# Swaps in an antibody Fv against the BAZ1A bromodomain

The target is the bromodomain of human BAZ1A: GGVHELSAFEQLVVELVRHDDSWPFLKLVSKIQVPDYYDIIKKPIALNIIREKVNKCEYKLASEFIDDIELMFSNCFEYNPRNTSEAKAGTRLQAFFHIQAQKL

The starting Fv, with its heavy chain (HC) and light chain (LC) each numbered sequentially, is: VH: QVQLQESGPGLVKPSQTLSLTCTVSGYSISSGYYWHWIRQHPGKGLEWIGSIHRSGDTDYNPSLKSLVTISADTSKNQFSLKLSSVTAADTAVYYCARTDYYWGSHRYGMDVWGQGTTVTVSS VL: DIQMTQSPSSVSASVGDRVTITCKASQSISSYVAWYQQKPGKAPEPLIYYASSLESGVPSRFSGSGSGTDFTLTISSLQPEDFATYYCQQFYSTPYTFGQGTKLEIK

In silico complex, binder last:
């Protein structure tokens, strides 16, 4: 990606952060608060890390950016059963992401 | 200040449908995160009945199965509970409550409650 | 369903005492616990969310701690207005179950 593509990634991340259901995804899960999380989730990622990777131009293809966002949701659904508050937020935010990502 | 007030009939006959309304003042229902119904049986603890999310999605306690419907009317700034086929076991104080979203926080809890309304199910 | 078990069922204490109430979840719920105070004839009032965060306006003598399955509510120096029934509630998954309550009585 060029400069225009990186700007689009930044704008999409901002929209995700502003969404009401972003709260489980803003920062990495605390090992102190959730001691077993990193025993189960081997590729942790969160919106603040993705935003930093955009700022550092670490995404060369849109597919790489989309893969990190989808990994974030996949981690949520792997760790959290469907009826949990985190999984419900993830489902709604992922649906929003799919709509926004069509514009990439 | 946000205030929630339950309203509805205090006496309902067995097999009828219990209908309650929560009127919200000082806050738009569309700005909230979750809107809940909770009940407290005489001399017993609290039971979560269900909730409606700001998106319109609902979740219900499986113990009440298909007997419960929660809906919202944003034009009236109200949300409602319907519980069908009631029995004496549904006699309780019914509360409505809010869960609000707060930037960067895990504000999971019911931060505002109504005063409660007593419903008696009796022949 | 996640069971929330409170201990003790009741406590008799004096003004100035330190009181600890515990709540145990039947499975790990991270820190998705809230605490409420309920006085007779009144609705529950929020005290604590996310295991340890004080609700606005709650006196600093109240504190919460724990993660996983074991949670505590502590009142460091009991005041006359603290005699009430206390409930924990988990918000990890639906149904959002409550503990059975702990009645705090004046000695």
């Amino acid at each position: 990606g060029g400069v225009h593509e990186l700007s689009a990634f930044e704008q999409l991340v901002v929209e995700l952060v502003r969404h009401d259901d972003s709260w489980p995804f803003l920062k990495l899960v605390s090992k102190i608060q959730v001691p077993d999380y990193y025993d189960i989730i081997k590729k942790p990622i969160a919106l603040n890390i993705i935003r930093e990777k955009v700022n550092k131009c670490e995404y060369k293809l849109a597919s790489e950016f989309i893969d990190d966002i989808e990994l974030m949701f996949s981690n949520c659904f792997e760790y959290n059963p469907r009826n949990t508050s985190e999984a419900k937020a993830g489902t709604r935010l992922q649906a929003f992401f799919h709509i926004q990502a069509q514009k990439l | 200040q946000v205030q929630l007030q339950e309203s509805g009939p205090g006496l309902v006959k067995p097999s009828q449908t219990l209908s309650l309304t929560c009127t919200v003042s000082g806050y738009s229902i569309s700005s909230g995160y979750y809107w809940h119904w909770i009940r407290q049986h005489p001399g017993k603890g609290l039971e979560w009945i269900g909730s409606i999310h700001r998106s319109g999605d609902t979740d219900y306690n499986p113990s009440l199965k298909s007997l419960v419907t929660i809906s919202a009317d944003t034009s009236k700034n109200q949300f409602s509970l319907k519980l069908s086929s009631v029995t004496a076991a549904d006699t309780a104080v019914y509360y409505c409550a809010r869960t609000d979203y707060y930037w960067g926080s895990h504000r999971y809890g019911m931060d505002v409650w109504g005063q409660g309304t007593t419903v008696t199910v009796s022949s | 369903d996640i069971q929330m078990t409170q201990s003790p069922s009741s406590v008799s204490a004096s003004v100035g005492d330190r009181v600890t109430i515990t709540c145990k979840a039947s499975q790990s719920i991270s820190s998705y616990v809230a605490w409420y105070q309920q006085k007779p004839g009144k609705a529950p009032e929020p005290l604590i969310y996310y295991a340890s965060s004080l609700e606005s306006g709650v006196p600093s003598r109240f504190s919460g701690s724990g993660s996983g399955t074991d949670f505590t509510l502590t009142i460091s120096s009991l005041q006359p207005e603290d005699f009430a029934t206390y409930y924990c509630q988990q918000f990890y998954s639906t149904p959002y179950t409550f503990g059975q309550g702990t009645k705090l009585e004046i000695k």

All structures and binding effects here are computed estimates that only experiments could confirm.

## HC Asp59Glu and LC Tyr50Asp

When HC Asp59Glu and LC Tyr50Asp enter the starting design, predicted binding stays equally poor. The first lengthens an acidic side chain in CDR-H2, and the second replaces a CDR-L2 ring with a carboxylate. Neither design can be placed reliably on the target, and the start remains the parent for the next mutant.

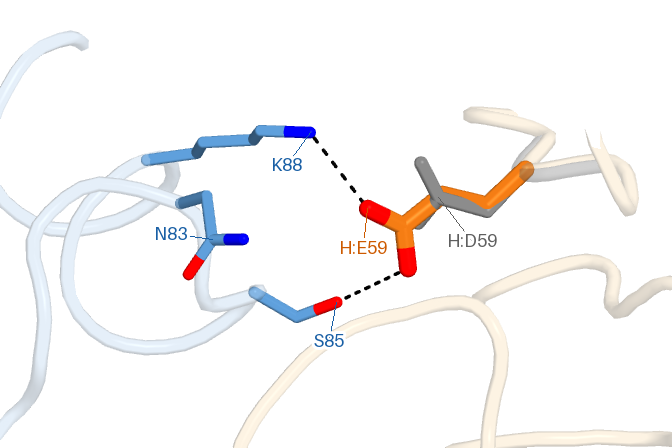
HC Asp59Glu near target Asn83, Ser85 and Lys88 (blue), with the old binder overlaid on the new pose, the old side chain gray and the new orange. Throughout, dashed lines are the polar contacts of just the one model drawn; only those that persist from model to model count as bonds in the text.

## LC Tyr50Asp and LC Thr94Ser

Pairing LC Tyr50Asp with LC Thr94Ser greatly improves predicted affinity, and this mutant becomes the parent. A defined pose emerges, in which LC Ser94 of CDR-L3 hydrogen bonds to target Lys88 and, through its backbone, to target Asn83. LC Asp50 makes no lasting contact, but the gain cannot be assigned to either swap alone.

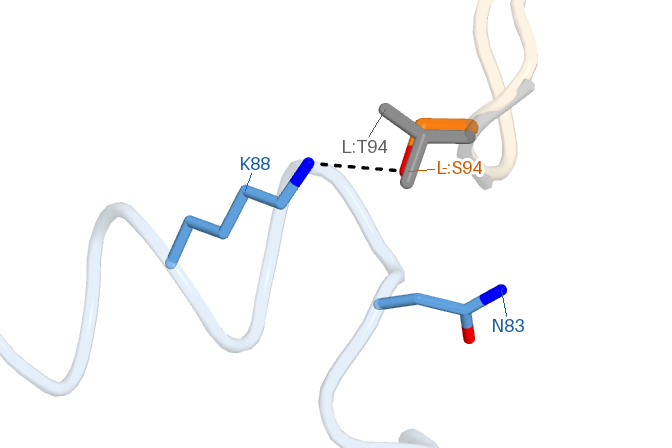
LC Thr94Ser with target Asn83 and Lys88.

## HC Trp103Tyr and LC Ser94Thr

With HC Trp103Tyr and LC Ser94Thr, the mutant is predicted to bind better than the parent and replaces it. In CDR-H3, Tyr103 rests against target Val17 and Arg18, whereas tryptophan had no stable partner. LC Thr94 keeps the backbone bonds to target Asn83, so these do not require serine. Target Lys88 loses its hydrogen bonds to LC residues 94 and 96 but gains contact with HC Asp59.

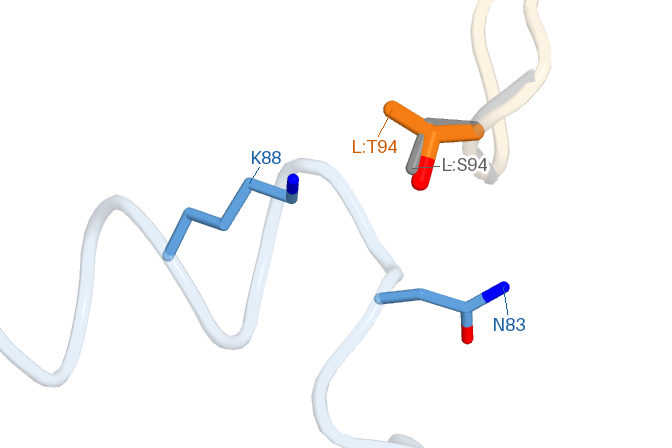
LC Ser94Thr with target Asn83 and Lys88.

## LC Ser93Ala

LC Ser93Ala is about neutral for predicted binding, so the parent stays. Either side chain in CDR-L3 fits against target Asn83 and Thr84, suggesting that the hydroxyl is dispensable. Elsewhere, HC Tyr101 and His106 gain hydrogen bonds to the target backbone, while HC Tyr108 loses touch with target Ser85.

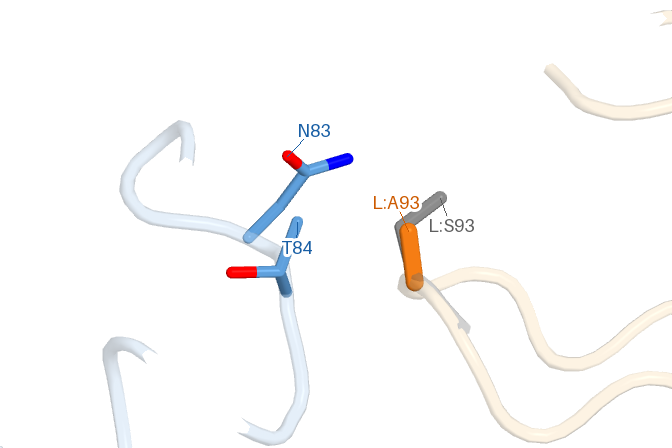
LC Ser93Ala with target Asn83 and Thr84.

## HC Tyr103Trp and HC Gly109Ala

When HC Tyr103Trp and HC Gly109Ala are introduced, modelled binding weakens, and the parent is kept. The larger ring gives up tyrosine's contacts with target Val17 and Arg18, although LC Thr94 gains a hydrogen bond to target Lys88. HC residue 109 has no steady contact in either form, but replacing glycine may restrict how CDR-H3 bends. Either swap could be responsible.

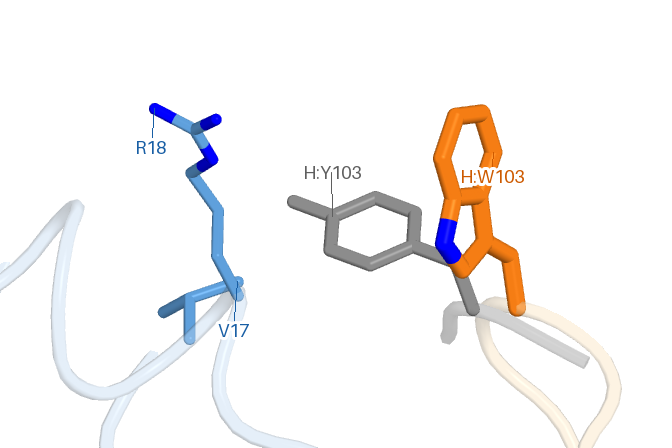
HC Tyr103Trp with target Val17 and Arg18.

## HC Tyr101Phe, HC Tyr103Trp and HC His106Phe

Combining HC Tyr101Phe, Tyr103Trp and His106Phe lowers predicted affinity, and none is retained. These CDR-H3 positions all keep their target partners: Asp20 and Trp23 for 101, Val17 and Arg18 for 103, and Trp23 for 106. The phenylalanines lack polar groups that may suit this partly charged surface, but the contacts offer no clear explanation.

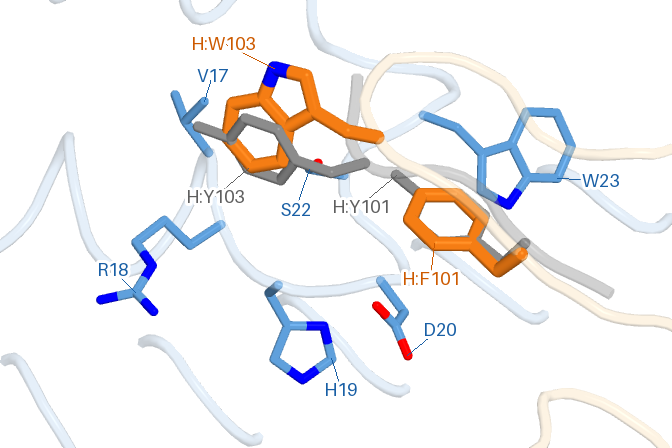
HC Tyr101Phe and Tyr103Trp with target Val17, Arg18, Asp20 and Trp23.

## HC Tyr101Arg, HC Tyr103Trp and HC Arg107Ser

With HC Tyr101Arg, Tyr103Trp and Arg107Ser, predicted binding falls far below the parent's, and the mutant is dropped. HC Arg101 forms a salt bridge with target Asp20 but abandons target Trp23, and HC Trp103 disengages from target Val17 and Arg18. HC residue 107 has no stable contact before or after. The new charge pair apparently cannot offset the other changes, including the lost aromatic packing.

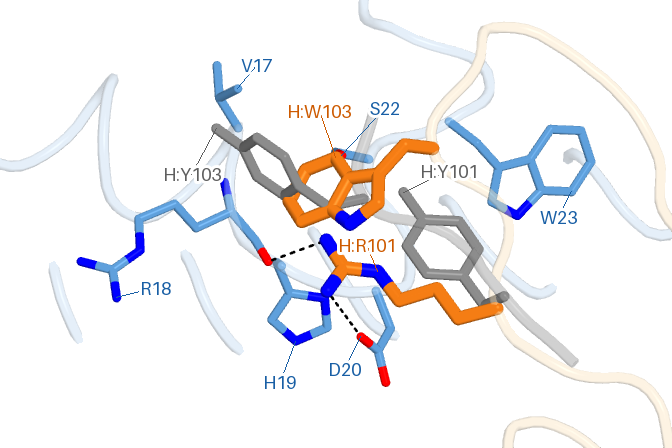
HC Tyr101Arg and Tyr103Trp with target Val17, Arg18, Asp20 and Trp23.

## HC Tyr103Trp, HC Tyr108Phe and LC Ser30Arg

Together, HC Tyr103Trp, HC Tyr108Phe and LC Ser30Arg are favorable for predicted binding, and all pass into the new parent. In CDR-L1, serine only grazed target Gln33 and Val34; the longer arginine lies against Val34 and forms a salt bridge with target Glu86.

HC Phe108 keeps target Trp23 but loses Ser85, and HC Trp103 keeps target Arg18 but loses Val17. The salt bridge is a plausible contributor, though no mutant isolates it.

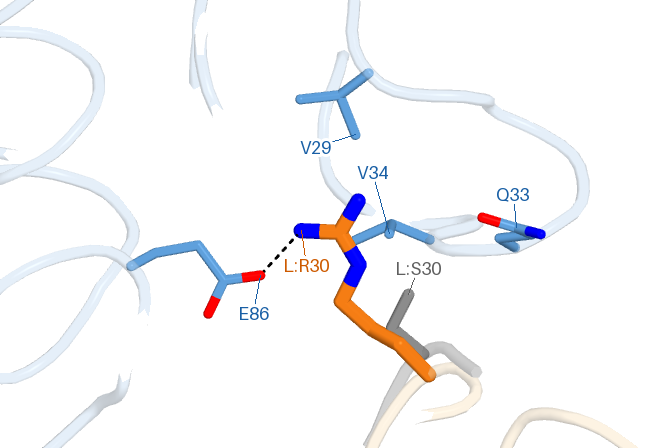
LC Ser30Arg with target Val29, Gln33, Val34 and Glu86.

## HC Phe108Tyr and LC Ser31Thr

When HC Phe108Tyr and LC Ser31Thr are introduced, computed binding weakens sharply, so the parent stands. The pose shifts: HC Tyr108 leaves target Trp23, while LC Thr31 in CDR-L1 gains only a glancing contact with target Gln33. HC His53 also loses its hydrogen bond to target Arg92, and HC Trp103 parts from target Arg18. Even conservative swaps can thus disturb contacts across an interface.

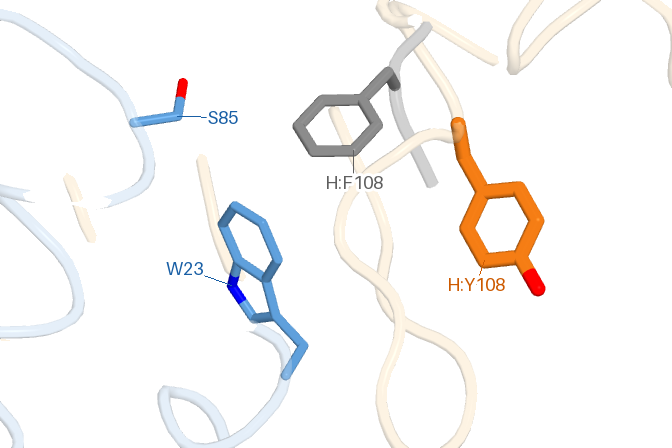
HC Phe108Tyr with target Trp23 and Ser85.

## HC Phe108Tyr, LC Ser28Tyr and LC Ser31Thr

Combining HC Phe108Tyr, LC Ser28Tyr and LC Ser31Thr lowers predicted affinity slightly, and the parent is retained. Unlike the short serine, LC Tyr28 reaches the target, hydrogen bonding to the backbone of Gln33 and leaning on Pro35. HC Tyr108 stays against target Trp23, and LC Thr31 has no lasting partner. Only LC Ser28Tyr separates this mutant from the previous one, so it appears to recover much of that loss, perhaps by steadying the pose.

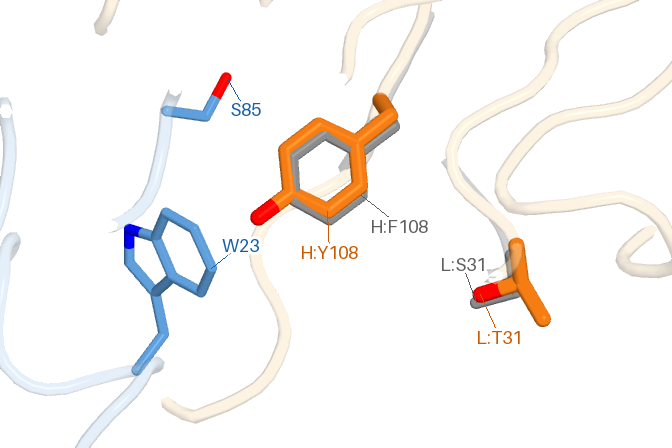
The HC Phe108Tyr and LC Ser31Thr swaps, with target Trp23 and Ser85 drawn.

## HC His53Tyr, HC Phe108Tyr and LC Arg30Ser

With HC His53Tyr, HC Phe108Tyr and LC Arg30Ser, the mutant is expected to bind far worse than the parent and is discarded. It no longer adopts a reliable pose. In the parent, HC His53 of CDR-H2 hydrogen bonds to target Arg92, HC Phe108 meets target Trp23, and LC Arg30 pairs with target Glu86. Altering these together probably removes too much support, but their separate costs are unknown.

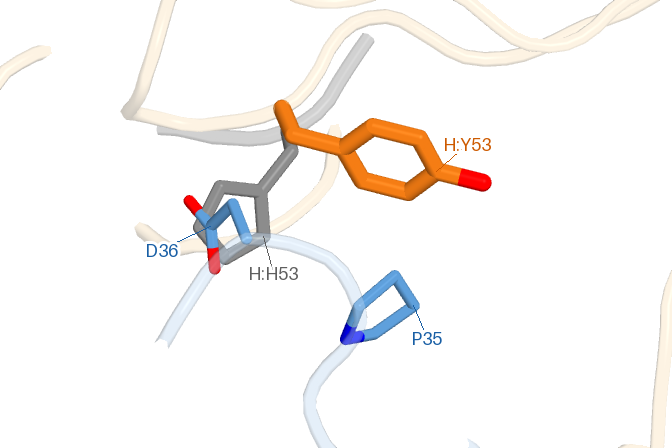
HC His53Tyr with target Pro35 and Asp36, the old binder overlaid on the new pose.

## LC Ser93Ala

In the current parent, LC Ser93Ala is slightly favorable for predicted binding and is carried forward. Alanine sits against target Asn83 and Thr84 just as serine does, so the contacts do not explain the gain. The same swap was neutral earlier, suggesting a small effect that may depend on the surrounding sequence.

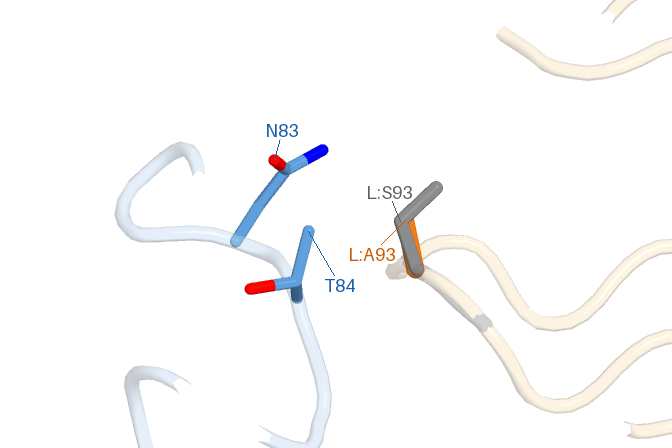
LC Ser93Ala beside target Asn83 and Thr84.

## HC Ser105Thr and HC His106Phe

When HC Ser105Thr and HC His106Phe enter CDR-H3, modelled binding weakens slightly, and neither is kept. HC residue 105 still lacks a stable contact, while HC Phe106 retains target Trp23 and adds Asp20. Elsewhere, HC His53 switches its hydrogen bond from target Arg92 to Asp21, HC Asp57 forms a salt bridge with Arg92, and HC Trp103 loses its bond to the target Val17 backbone. These exchanges seem to leave a small net cost.

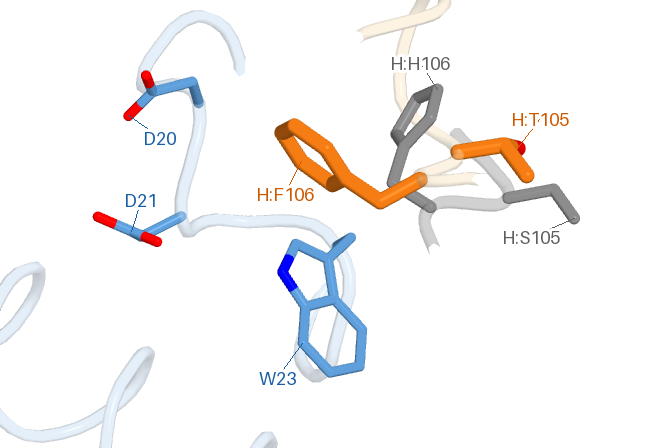
HC His106Phe and Ser105Thr with target Asp20, Asp21 and Trp23.

## HC Ser105Thr, HC His106Phe and LC Glu55Gln

Combining HC Ser105Thr, HC His106Phe and LC Glu55Gln worsens predicted affinity, so the parent stays. Of these positions, only HC 106 engages the target, still at Trp23. Target Arg92 gains a salt bridge with HC Asp57 but loses its hydrogen bond to HC Tyr34. The drop is clearer than in the previous mutant, hinting that removing the CDR-L2 charge has an indirect cost.

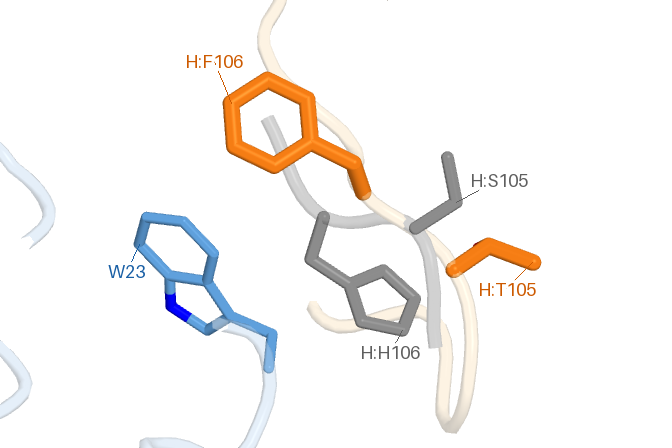
HC His106Phe and Ser105Thr with target Trp23.

## HC His106Phe and LC Glu55Gln

With HC His106Phe and LC Glu55Gln, the mutant falls below the parent in predicted binding and is set aside. The loss therefore does not require HC Ser105Thr. HC Phe106 still touches target Trp23 and LC Gln55 has no steady partner, but HC Trp103 loses its bond to the target Val17 backbone and HC Phe108 leaves target Ser85. New packing against target Asp21, Lys88 and Arg92 apparently does not compensate.

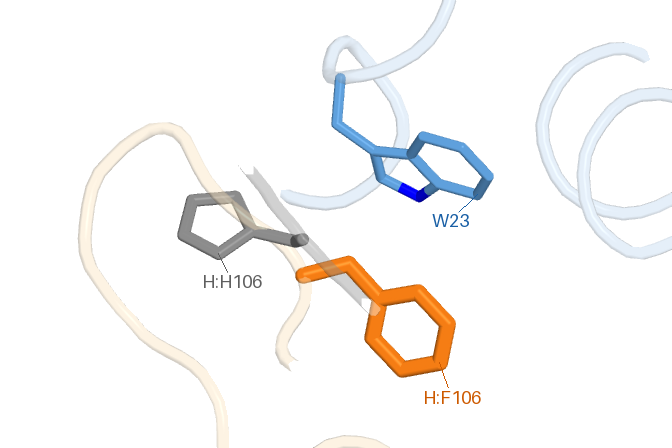
HC His106Phe with target Trp23.

## The resulting Fv

The best design overall is: VH: QVQLQESGPGLVKPSQTLSLTCTVSGYSISSGYYWHWIRQHPGKGLEWIGSIHRSGDTDYNPSLKSLVTISADTSKNQFSLKLSSVTAADTAVYYCARTDYYWGSHRFGMDVWGQGTTVTVSS VL: DIQMTQSPSSVSASVGDRVTITCKASQSIRSYVAWYQQKPGKAPEPLIYDASSLESGVPSRFSGSGSGTDFTLTISSLQPEDFATYYCQQFYATPYTFGQGTKLEIK

It differs from the start by HC Tyr108Phe and LC Ser30Arg, Tyr50Asp and Ser93Ala; HC Trp103 and LC Thr94 have returned to their original identities. It is predicted to bind far better than the start, with a confidently modelled interface.

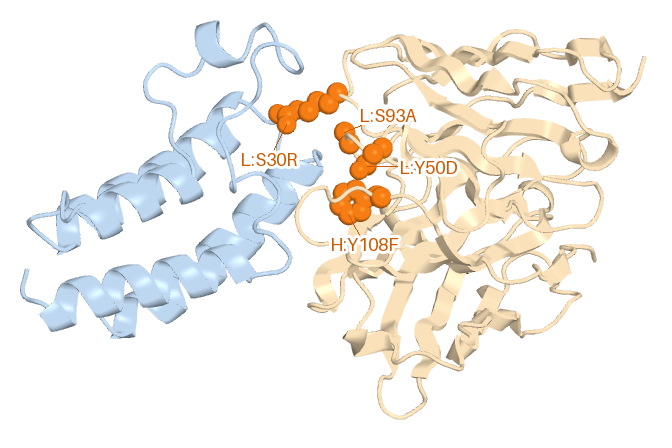
The final complex, with the target pale blue, the binder pale orange and side chains that differ from the start as orange spheres.

## What this target wants from a binder

The predictions favor rings around target Trp23, supplied by HC His106, HC Phe108 and LC Tyr32, with HC Tyr101 against nearby target Asp20. Improved mutants carry either tyrosine or tryptophan at HC 103, and the final tryptophan meets target Val17 and Leu26.

Around these rings, the models favor complementary charges: LC Arg30 for target Glu86, HC Arg54 for target Asp20, and HC Asp59 for target Lys88. Polar rings add hydrogen bonds, from HC Tyr33 to target Asp21 and Trp23, and from HC Tyr34 and His53 to target Arg92. CDR-L3 holds target Asn83 to Ser85 largely through backbone hydrogen bonds, with a small residue at LC 93 and threonine or serine at LC 94.

The predictions argue against trading the HC 101 ring for arginine, placing phenylalanine at HC 106, restoring tyrosine at HC 108, neutralizing LC Glu55, or giving up HC His53 and LC Arg30 together. Each of these appears only alongside other swaps, so the caution is firmest for those combinations.